# Nanobody design against a glutathione S-transferase-like protein

The starting design was a nanobody (VHH) of 117 residues, modelled against a glutathione S-transferase-like protein from Sphingomonadaceae. All structures here were computed, and every effect on binding comes from a calculated interface score rather than a measurement.

Target sequence: MIEAFRPVLYLKSTCPHCLKLRIFLLEAGLLERFDQRIFTQGDDAEAAIRADLAAHFDKVTFPAVQYEPGRFMKDSDAIIAHYAAVAGVDVEGLPIFAAYAQGVLPKYMETRRELTALKQDA

Starting nanobody: QVQLVESGGGLVQAGGSLRLSCAASGITISTYRMAWYRQDPGKQRALVARISIGGPTEYDDSVKGRFTISRDNAKNTVHLQMNSLKPEDTAVYYCNAYNFFYREDYWGQGTQVTVSS

Backbone model:
Amino acid sequence: MIEAFRPVLYLKSTCPHCLKLRIFLLEAGLLERFDQRIFTQGDDAEAAIRADLAAHFDKVTFPAVQYEPGRFMKDSDAIIAHYAAVAGVDVEGLPIFAAYAQGVLPKYMETRRELTALKQDA
Amino acid sequence: QVQLVESGGGLVQAGGSLRLSCAASGITISTYRMAWYRQDPGKQRALVARISIGGPTEYDDSVKGRFTISRDNAKNTVHLQMNSLKPEDTAVYYCNAYNFFYREDYWGQGTQVTVSS
Repeated sequence: MIEAFRPVLYLKSTCPHCLKLRIFLLEAGLLERFDQRIFTQGDDAEAAIRADLAAHFDKVTFPAVQYEPGRFMKDSDAIIAHYAAVAGVDVEGLPIFAAYAQGVLPKYMETRRELTALKQDA
Repeated sequence: QVQLVESGGGLVQAGGSLRLSCAASGITISTYRMAWYRQDPGKQRALVARISIGGPTEYDDSVKGRFTISRDNAKNTVHLQMNSLKPEDTAVYYCNAYNFFYREDYWGQGTQVTVSS
């Protein structure tokens, strides 16, 4: 059966929360069902992606998804919860996703906060 | 201020039914694993039933086929339908909310369920 609508992911390539969503969708076997619009800050795709989202959100943040025609959501945890519910996926049963979301990502964010604090003391 | 408020406990005869409710405020339960735990006097809290973010459920073996956990994200509530109750089901039942993404737990104050023979 051919799906009538393919949901569209809006992603920033260096965003750790975007990677969290992509790992979830990949491990859950859902990623192939999405079209992906990805930019790196400053590249040719950035302005168009931001403009498309600005038509639907007061504040543009990443990741975002168009999950149905004309219907958008953002916040990586909300998007993950949505697709986990649609697909009946036990989020806690995805070991690679859990390793990133509960291990690598929090440690990265902690390290960034520590670096910011050190630069302010300089 | 996160609050989980349980209701629906009480005294019931063996073979009867109760429906426990947990109303959440200060959080949106759609991103939480929700669960019911029980505590017997002098013992640690034990898992009775849980429902993950995506909907899969898990039950303690002693309640399978008799209890059903469900969530209503629109009303921000979780329920435990307790059928075919036995005196062994007598305990204080606690609502629990766990956020997988931040590893945060919240607990209700509990509701007493008493099953008379």

Residues are numbered sequentially along each chain, without an antibody numbering scheme.

The nanobody sat across a helical surface and the target loop running from G88 to E92. In CDR1, R33 formed a salt bridge with target E92. In CDR2, I53 rested on target A81, and P56 lay along the loop. CDR3 placed F100 and F101 against the helices, while Y98, F100 and R103 all met target Q102.

## 1. F100G

The CDR3 substitution F100G was predicted to bind far more weakly than the starting design. F100 had lain against target V91, E92, F97, A98 and Q102, with a backbone hydrogen bond to Q102. The glycine variant could not be placed reliably, probably because it removed the ring and loosened the loop.

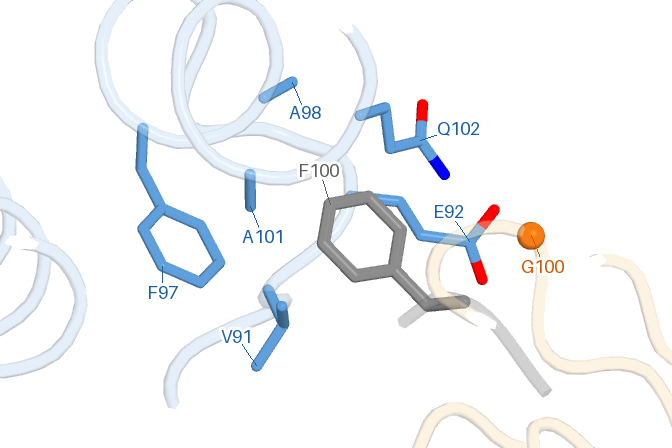
F100G overlaid on the earlier pose near target V91, F97 and Q102, with the old side chain gray, the new one orange and target residues blue. In every panel, a dashed line is a polar contact in that particular model; the text counts only contacts that most of the models share.

## 2. R33H

R33H, in CDR1, was far inferior by the score and left the binding pose uncertain. Histidine is shorter than arginine and mostly uncharged, so it was probably a poor partner for target E92, which R33 had held in a salt bridge.

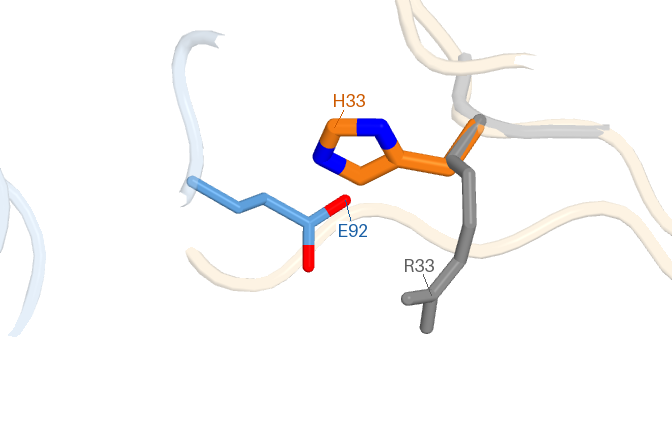
R33H overlaid on the earlier pose beside target E92.

## 3. S52N and R103E

With S52N in CDR2 and R103E in CDR3, predicted binding fell sharply. S52 had only grazed target D90, while R103 had leaned on target Q102. Either extra bulk beside the loop or the charge reversal could explain why no dependable pose emerged.

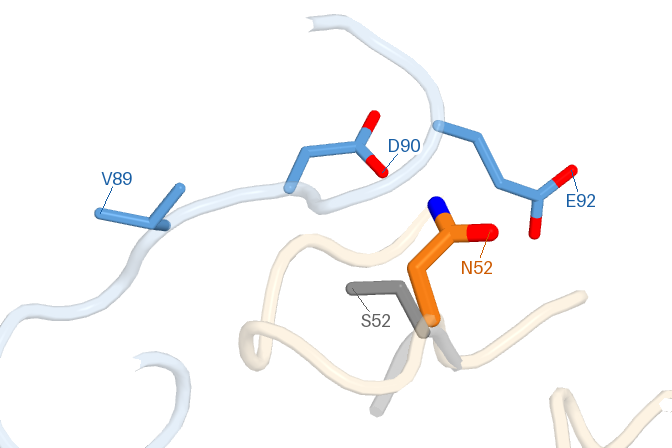
S52N overlaid on the earlier pose near target V89, D90 and E92.

## 4. F100L

F100L scored far below the starting design. Leucine kept this CDR3 position hydrophobic, yet the complex could not be modelled with confidence. The patch around target F97 and A98 appeared to need the broad, flat face of phenylalanine.

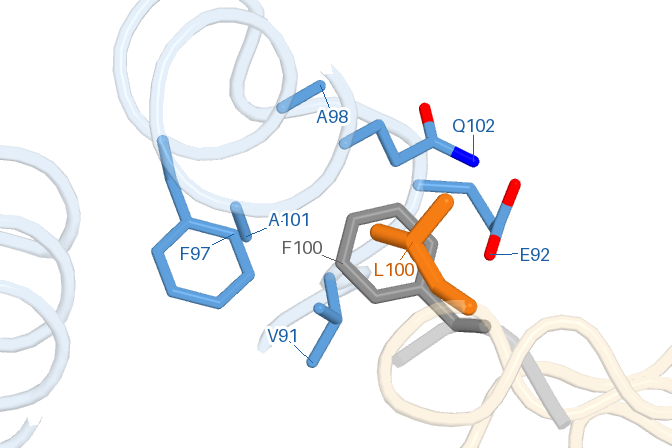
F100L with target V91, F97, A98 and Q102.

## 5. P56Y and F101I

Combining P56Y in CDR2 with F101I in CDR3 gave much weaker predicted binding and no trustworthy pose. The compact P56 had fitted along target G88, V89 and D90, and F101 had covered target D77 and I80. Both side chains changed shape markedly, so their effects could not be separated.

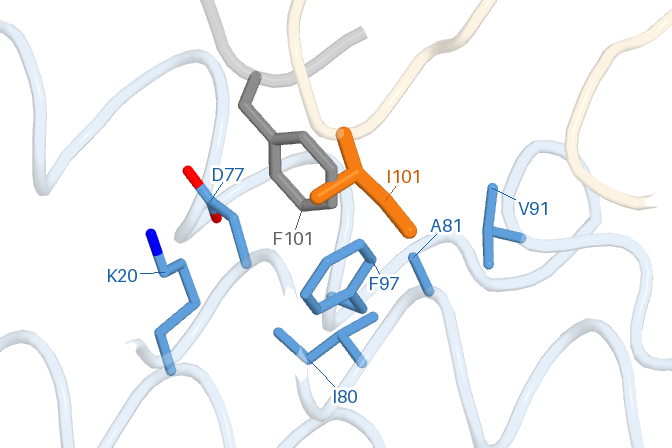
F101I with target K20, D77, I80 and F97.

## 6. S52F

By the score, S52F was far inferior. The small CDR2 serine had just brushed target D90, and with phenylalanine the nanobody found no clear placement. A large nonpolar ring probably had too little room beside this acidic loop.

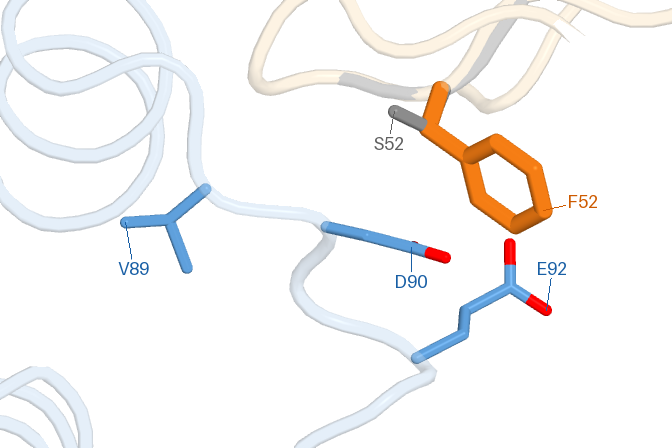
S52F overlaid on the earlier pose near target V89, D90 and E92.

## 7. F101Y

F101Y was predicted to bind more tightly and became the running best. This CDR3 ring kept its contact with target D77, left I80, and reached K20, F97 and A101. Elsewhere, binder T31 gained contact with target D77, and binder I53 with target V91. Tyrosine plausibly suited a site mixing charged and nonpolar residues, although no hydrogen bond from its hydroxyl was identified.

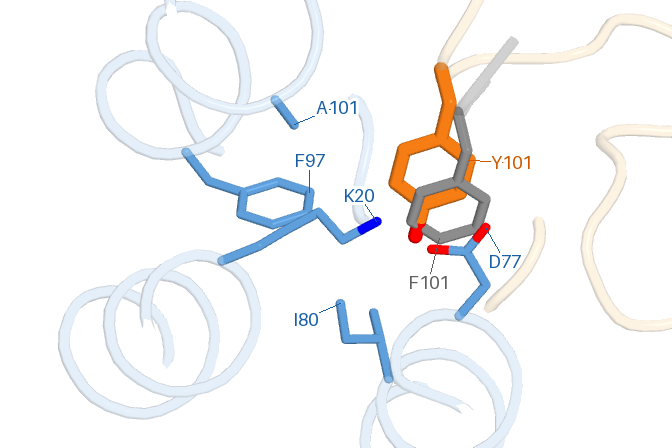
F101Y with target K20, D77, I80, F97 and A101.

## 8. G54L and F100Q

G54L in CDR2, paired with F100Q in CDR3, was far inferior to the running best by the score. G54 had skimmed target A84, A85, G88 and V89, where leucine might not fit, and glutamine replaced the F100 ring with a polar amide. Either could have caused the loss of a defined pose.

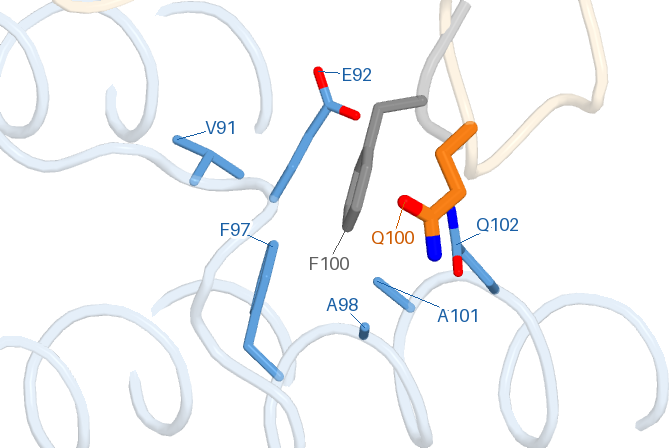
F100Q overlaid on the earlier pose near target V91, F97, A98 and Q102.

## 9. Y101W and R103E

The CDR3 pair Y101W and R103E was expected to bind much more weakly, and its placement was unreliable. Tryptophan may have crowded the tyrosine's site by target K20 and A101. Glutamate also lacked the donor groups of R103, which now hydrogen-bonded to the backbone of target Q102. Neither explanation was tested alone.

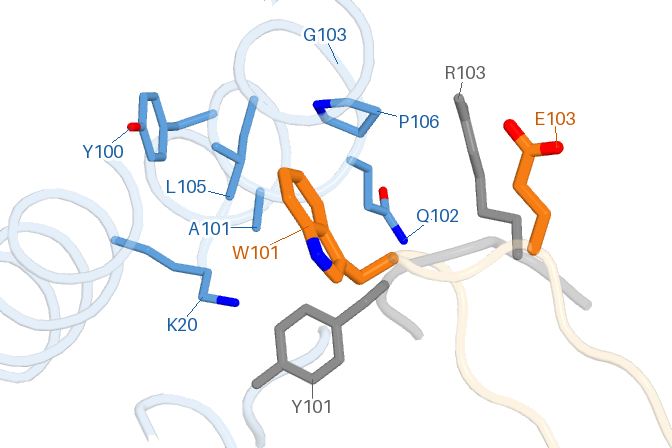
Y101W and R103E overlaid on the earlier pose near target K20, A101 and Q102.

## 10. Y98P and Y101I

Y98P and Y101I, both in CDR3, together scored far below the running best. Y98 by now made only glancing contact with target E92 and Q102, but proline could have distorted the loop. Isoleucine meanwhile removed the ring spanning target K20, D77, F97 and A101. No convincing pose remained.

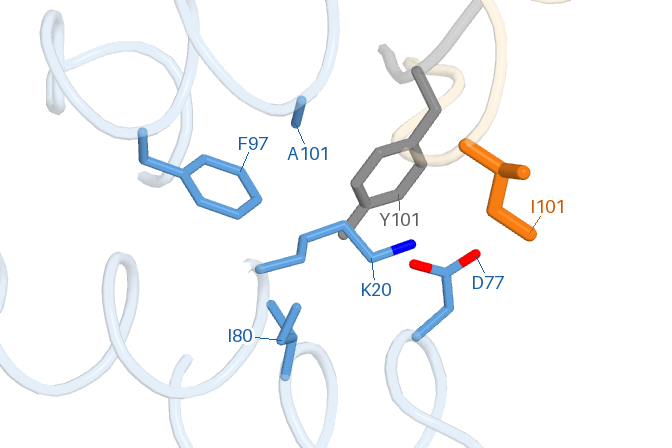
Y101I with target K20, D77, F97 and A101.

## 11. Y98I

On its own, Y98I greatly weakened predicted binding and left the pose unresolved. The tyrosine's faint contacts with target E92 and Q102 did not explain so large a loss. Its ring may have helped support CDR3.

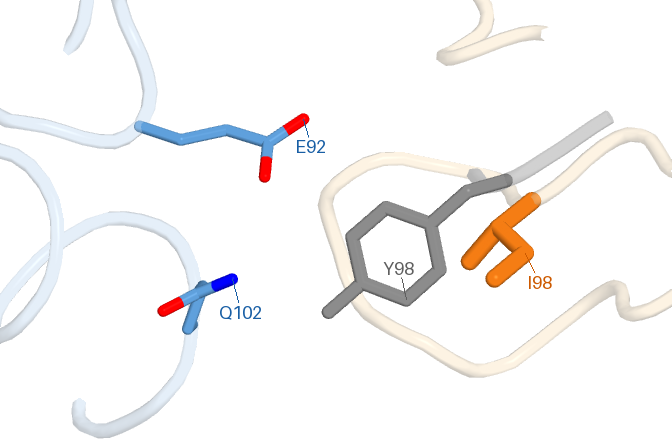
Y98I with target E92 and Q102.

## 12. Y102N

Y102N proved superior by the score and joined F101Y in the running best. Neither tyrosine nor asparagine at this CDR3 position touched the target consistently, so contacts offered no explanation. An effect on loop shape was one possibility.

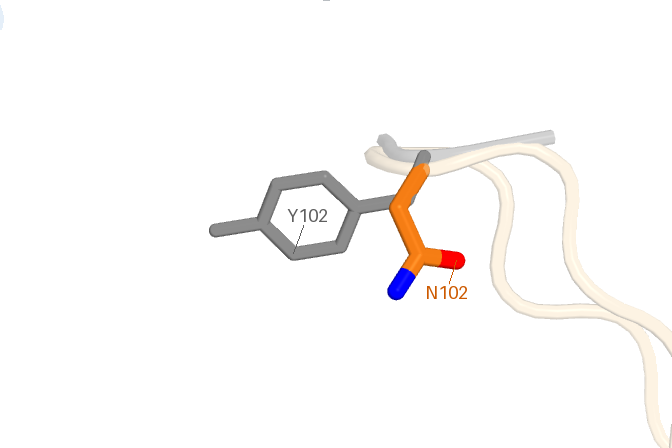
Y102N, with no target residue near enough to be drawn.

## 13. S52E and P56V

Two CDR2 substitutions, S52E and P56V, produced a design predicted to bind far more weakly, with no settled pose. Glutamate put a negative charge near target D90, while valine removed the rigid proline ring from target G88, V89 and D90. Repulsion, altered loop shape or both may have been responsible.

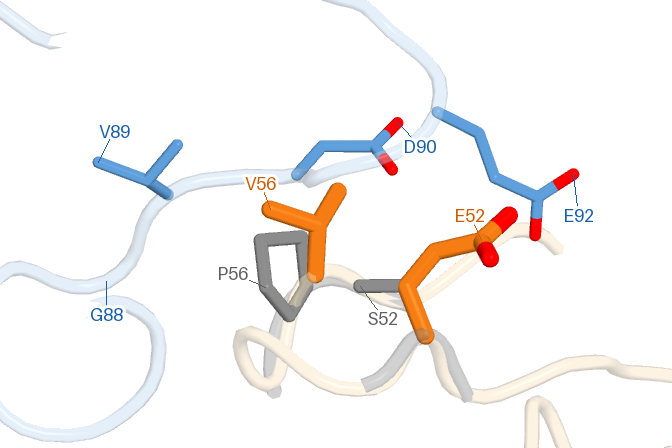
S52E and P56V overlaid on the earlier pose near target G88, V89, D90 and E92.

## 14. R103T

The score put R103T far behind the running best. The CDR3 arginine had lain against target Q102 and hydrogen-bonded to its backbone. Threonine was probably too short to do the same, and the modelled complex became uncertain.

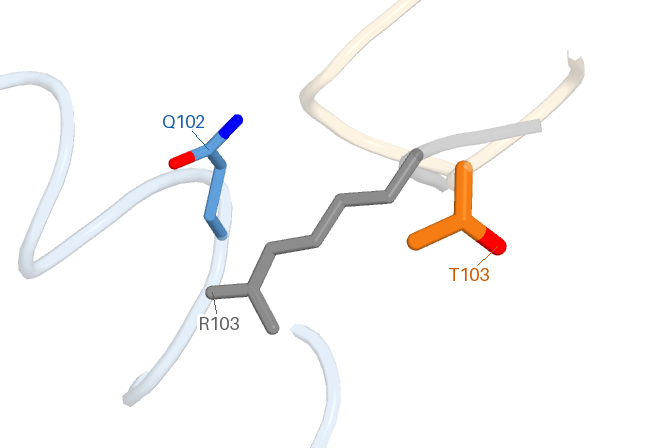
R103T overlaid on the earlier pose beside target Q102.

## 15. R33K and E58K

R33K in CDR1 and E58K in CDR2 together yielded tighter predicted binding, and both entered the running best. K33 still lay against target E92 but lost the salt bridge. E58 had made no lasting contact, whereas K58 lightly touched target D90.

Neighbouring contacts shifted too. Binder R50 gained a salt bridge with target D90, and binder S52 settled against D90 and hydrogen-bonded to the backbone of target V91. F100 lost its contact with V91. Replacing an acid with a base may have eased the approach to the acidic loop, but neither substitution was isolated.

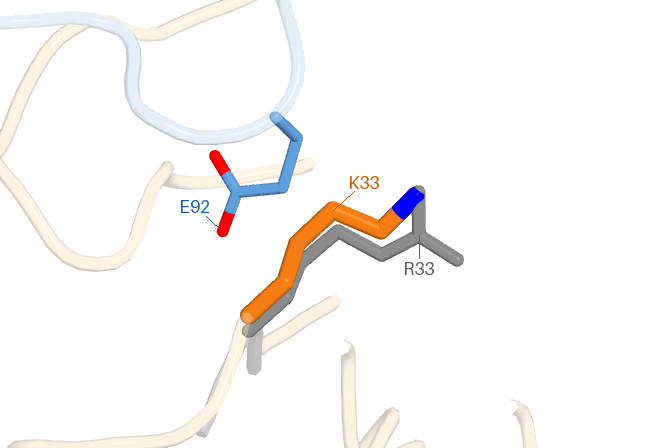
R33K with target E92.

## 16. F100S

F100S was far inferior by the score. In the running best, this CDR3 ring still covered target E92, F97, A98 and Q102. Small, polar serine presumably left that surface uncovered, and no credible pose was found.

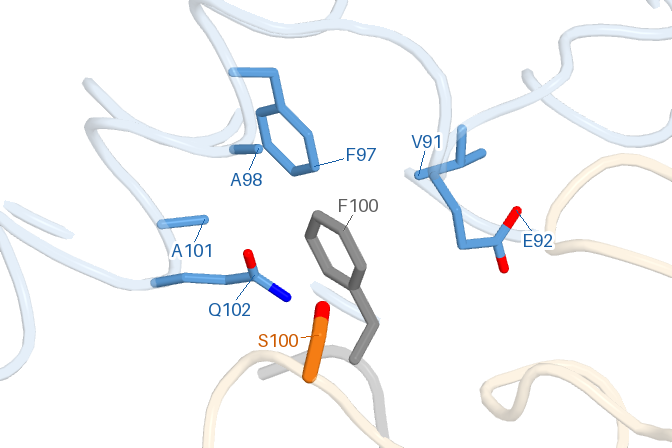
F100S overlaid on the earlier pose near target E92, F97, A98 and Q102.

## 17. P56A and F100Y

With P56A in CDR2 and F100Y in CDR3, predicted binding was much weaker and the pose was in doubt. Alanine offered less surface to target G88, V89 and D90, and tyrosine added a hydroxyl to the ring lying by target F97 and A98. The pairing left open whether either was tolerable alone.

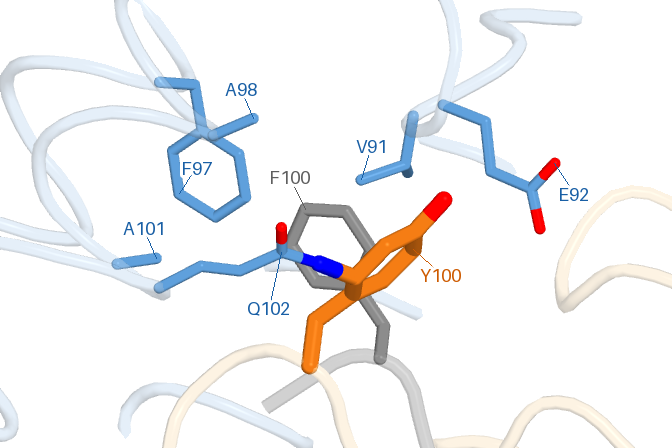
F100Y with target E92, F97, A98 and Q102.

## The final design

The best design came from step 15 and carried R33K, E58K, F101Y and Y102N. It was predicted to bind far more tightly than the starting design, with a confidently modelled interface.

Final nanobody: QVQLVESGGGLVQAGGSLRLSCAASGITISTYKMAWYRQDPGKQRALVARISIGGPTKYDDSVKGRFTISRDNAKNTVHLQMNSLKPEDTAVYYCNAYNFYNREDYWGQGTQVTVSS

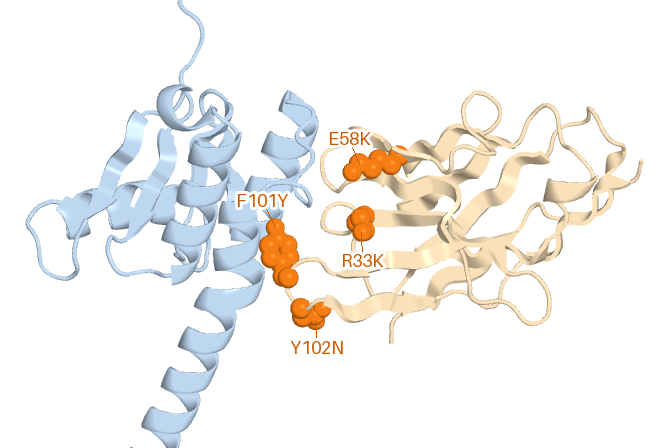
The whole final complex, with the target pale blue, the binder pale orange and side chains that differ from the start as orange spheres.

## What this target wants from a binder

On the helical surface, the predictions favored two adjacent CDR3 rings: phenylalanine at binder position 100, against target F97, A98 and Q102, and tyrosine at 101, reaching target K20, D77, F97 and A101. They also favored keeping binder Y98 and R103 beside target Q102, and asparagine over tyrosine at binder position 102.

Along the acidic loop, the predictions favored basic and small polar side chains. In the final model, binder R50 paired with target D90, K33 met E92, and S52 hydrogen-bonded to both acids and to the V91 backbone. Lysines at 33 and 58 were supported only as a pair. Binder I53 and P56 supplied nonpolar contact with target A81 and the loop.

The clearest changes to avoid, each heavily penalized alone, were glycine, leucine or serine at binder position 100, histidine at 33, phenylalanine at 52, isoleucine at 98 and threonine at 103. Changes to G54 and P56, and isoleucine or tryptophan at 101, scored poorly only in combinations, so the case against them was less certain.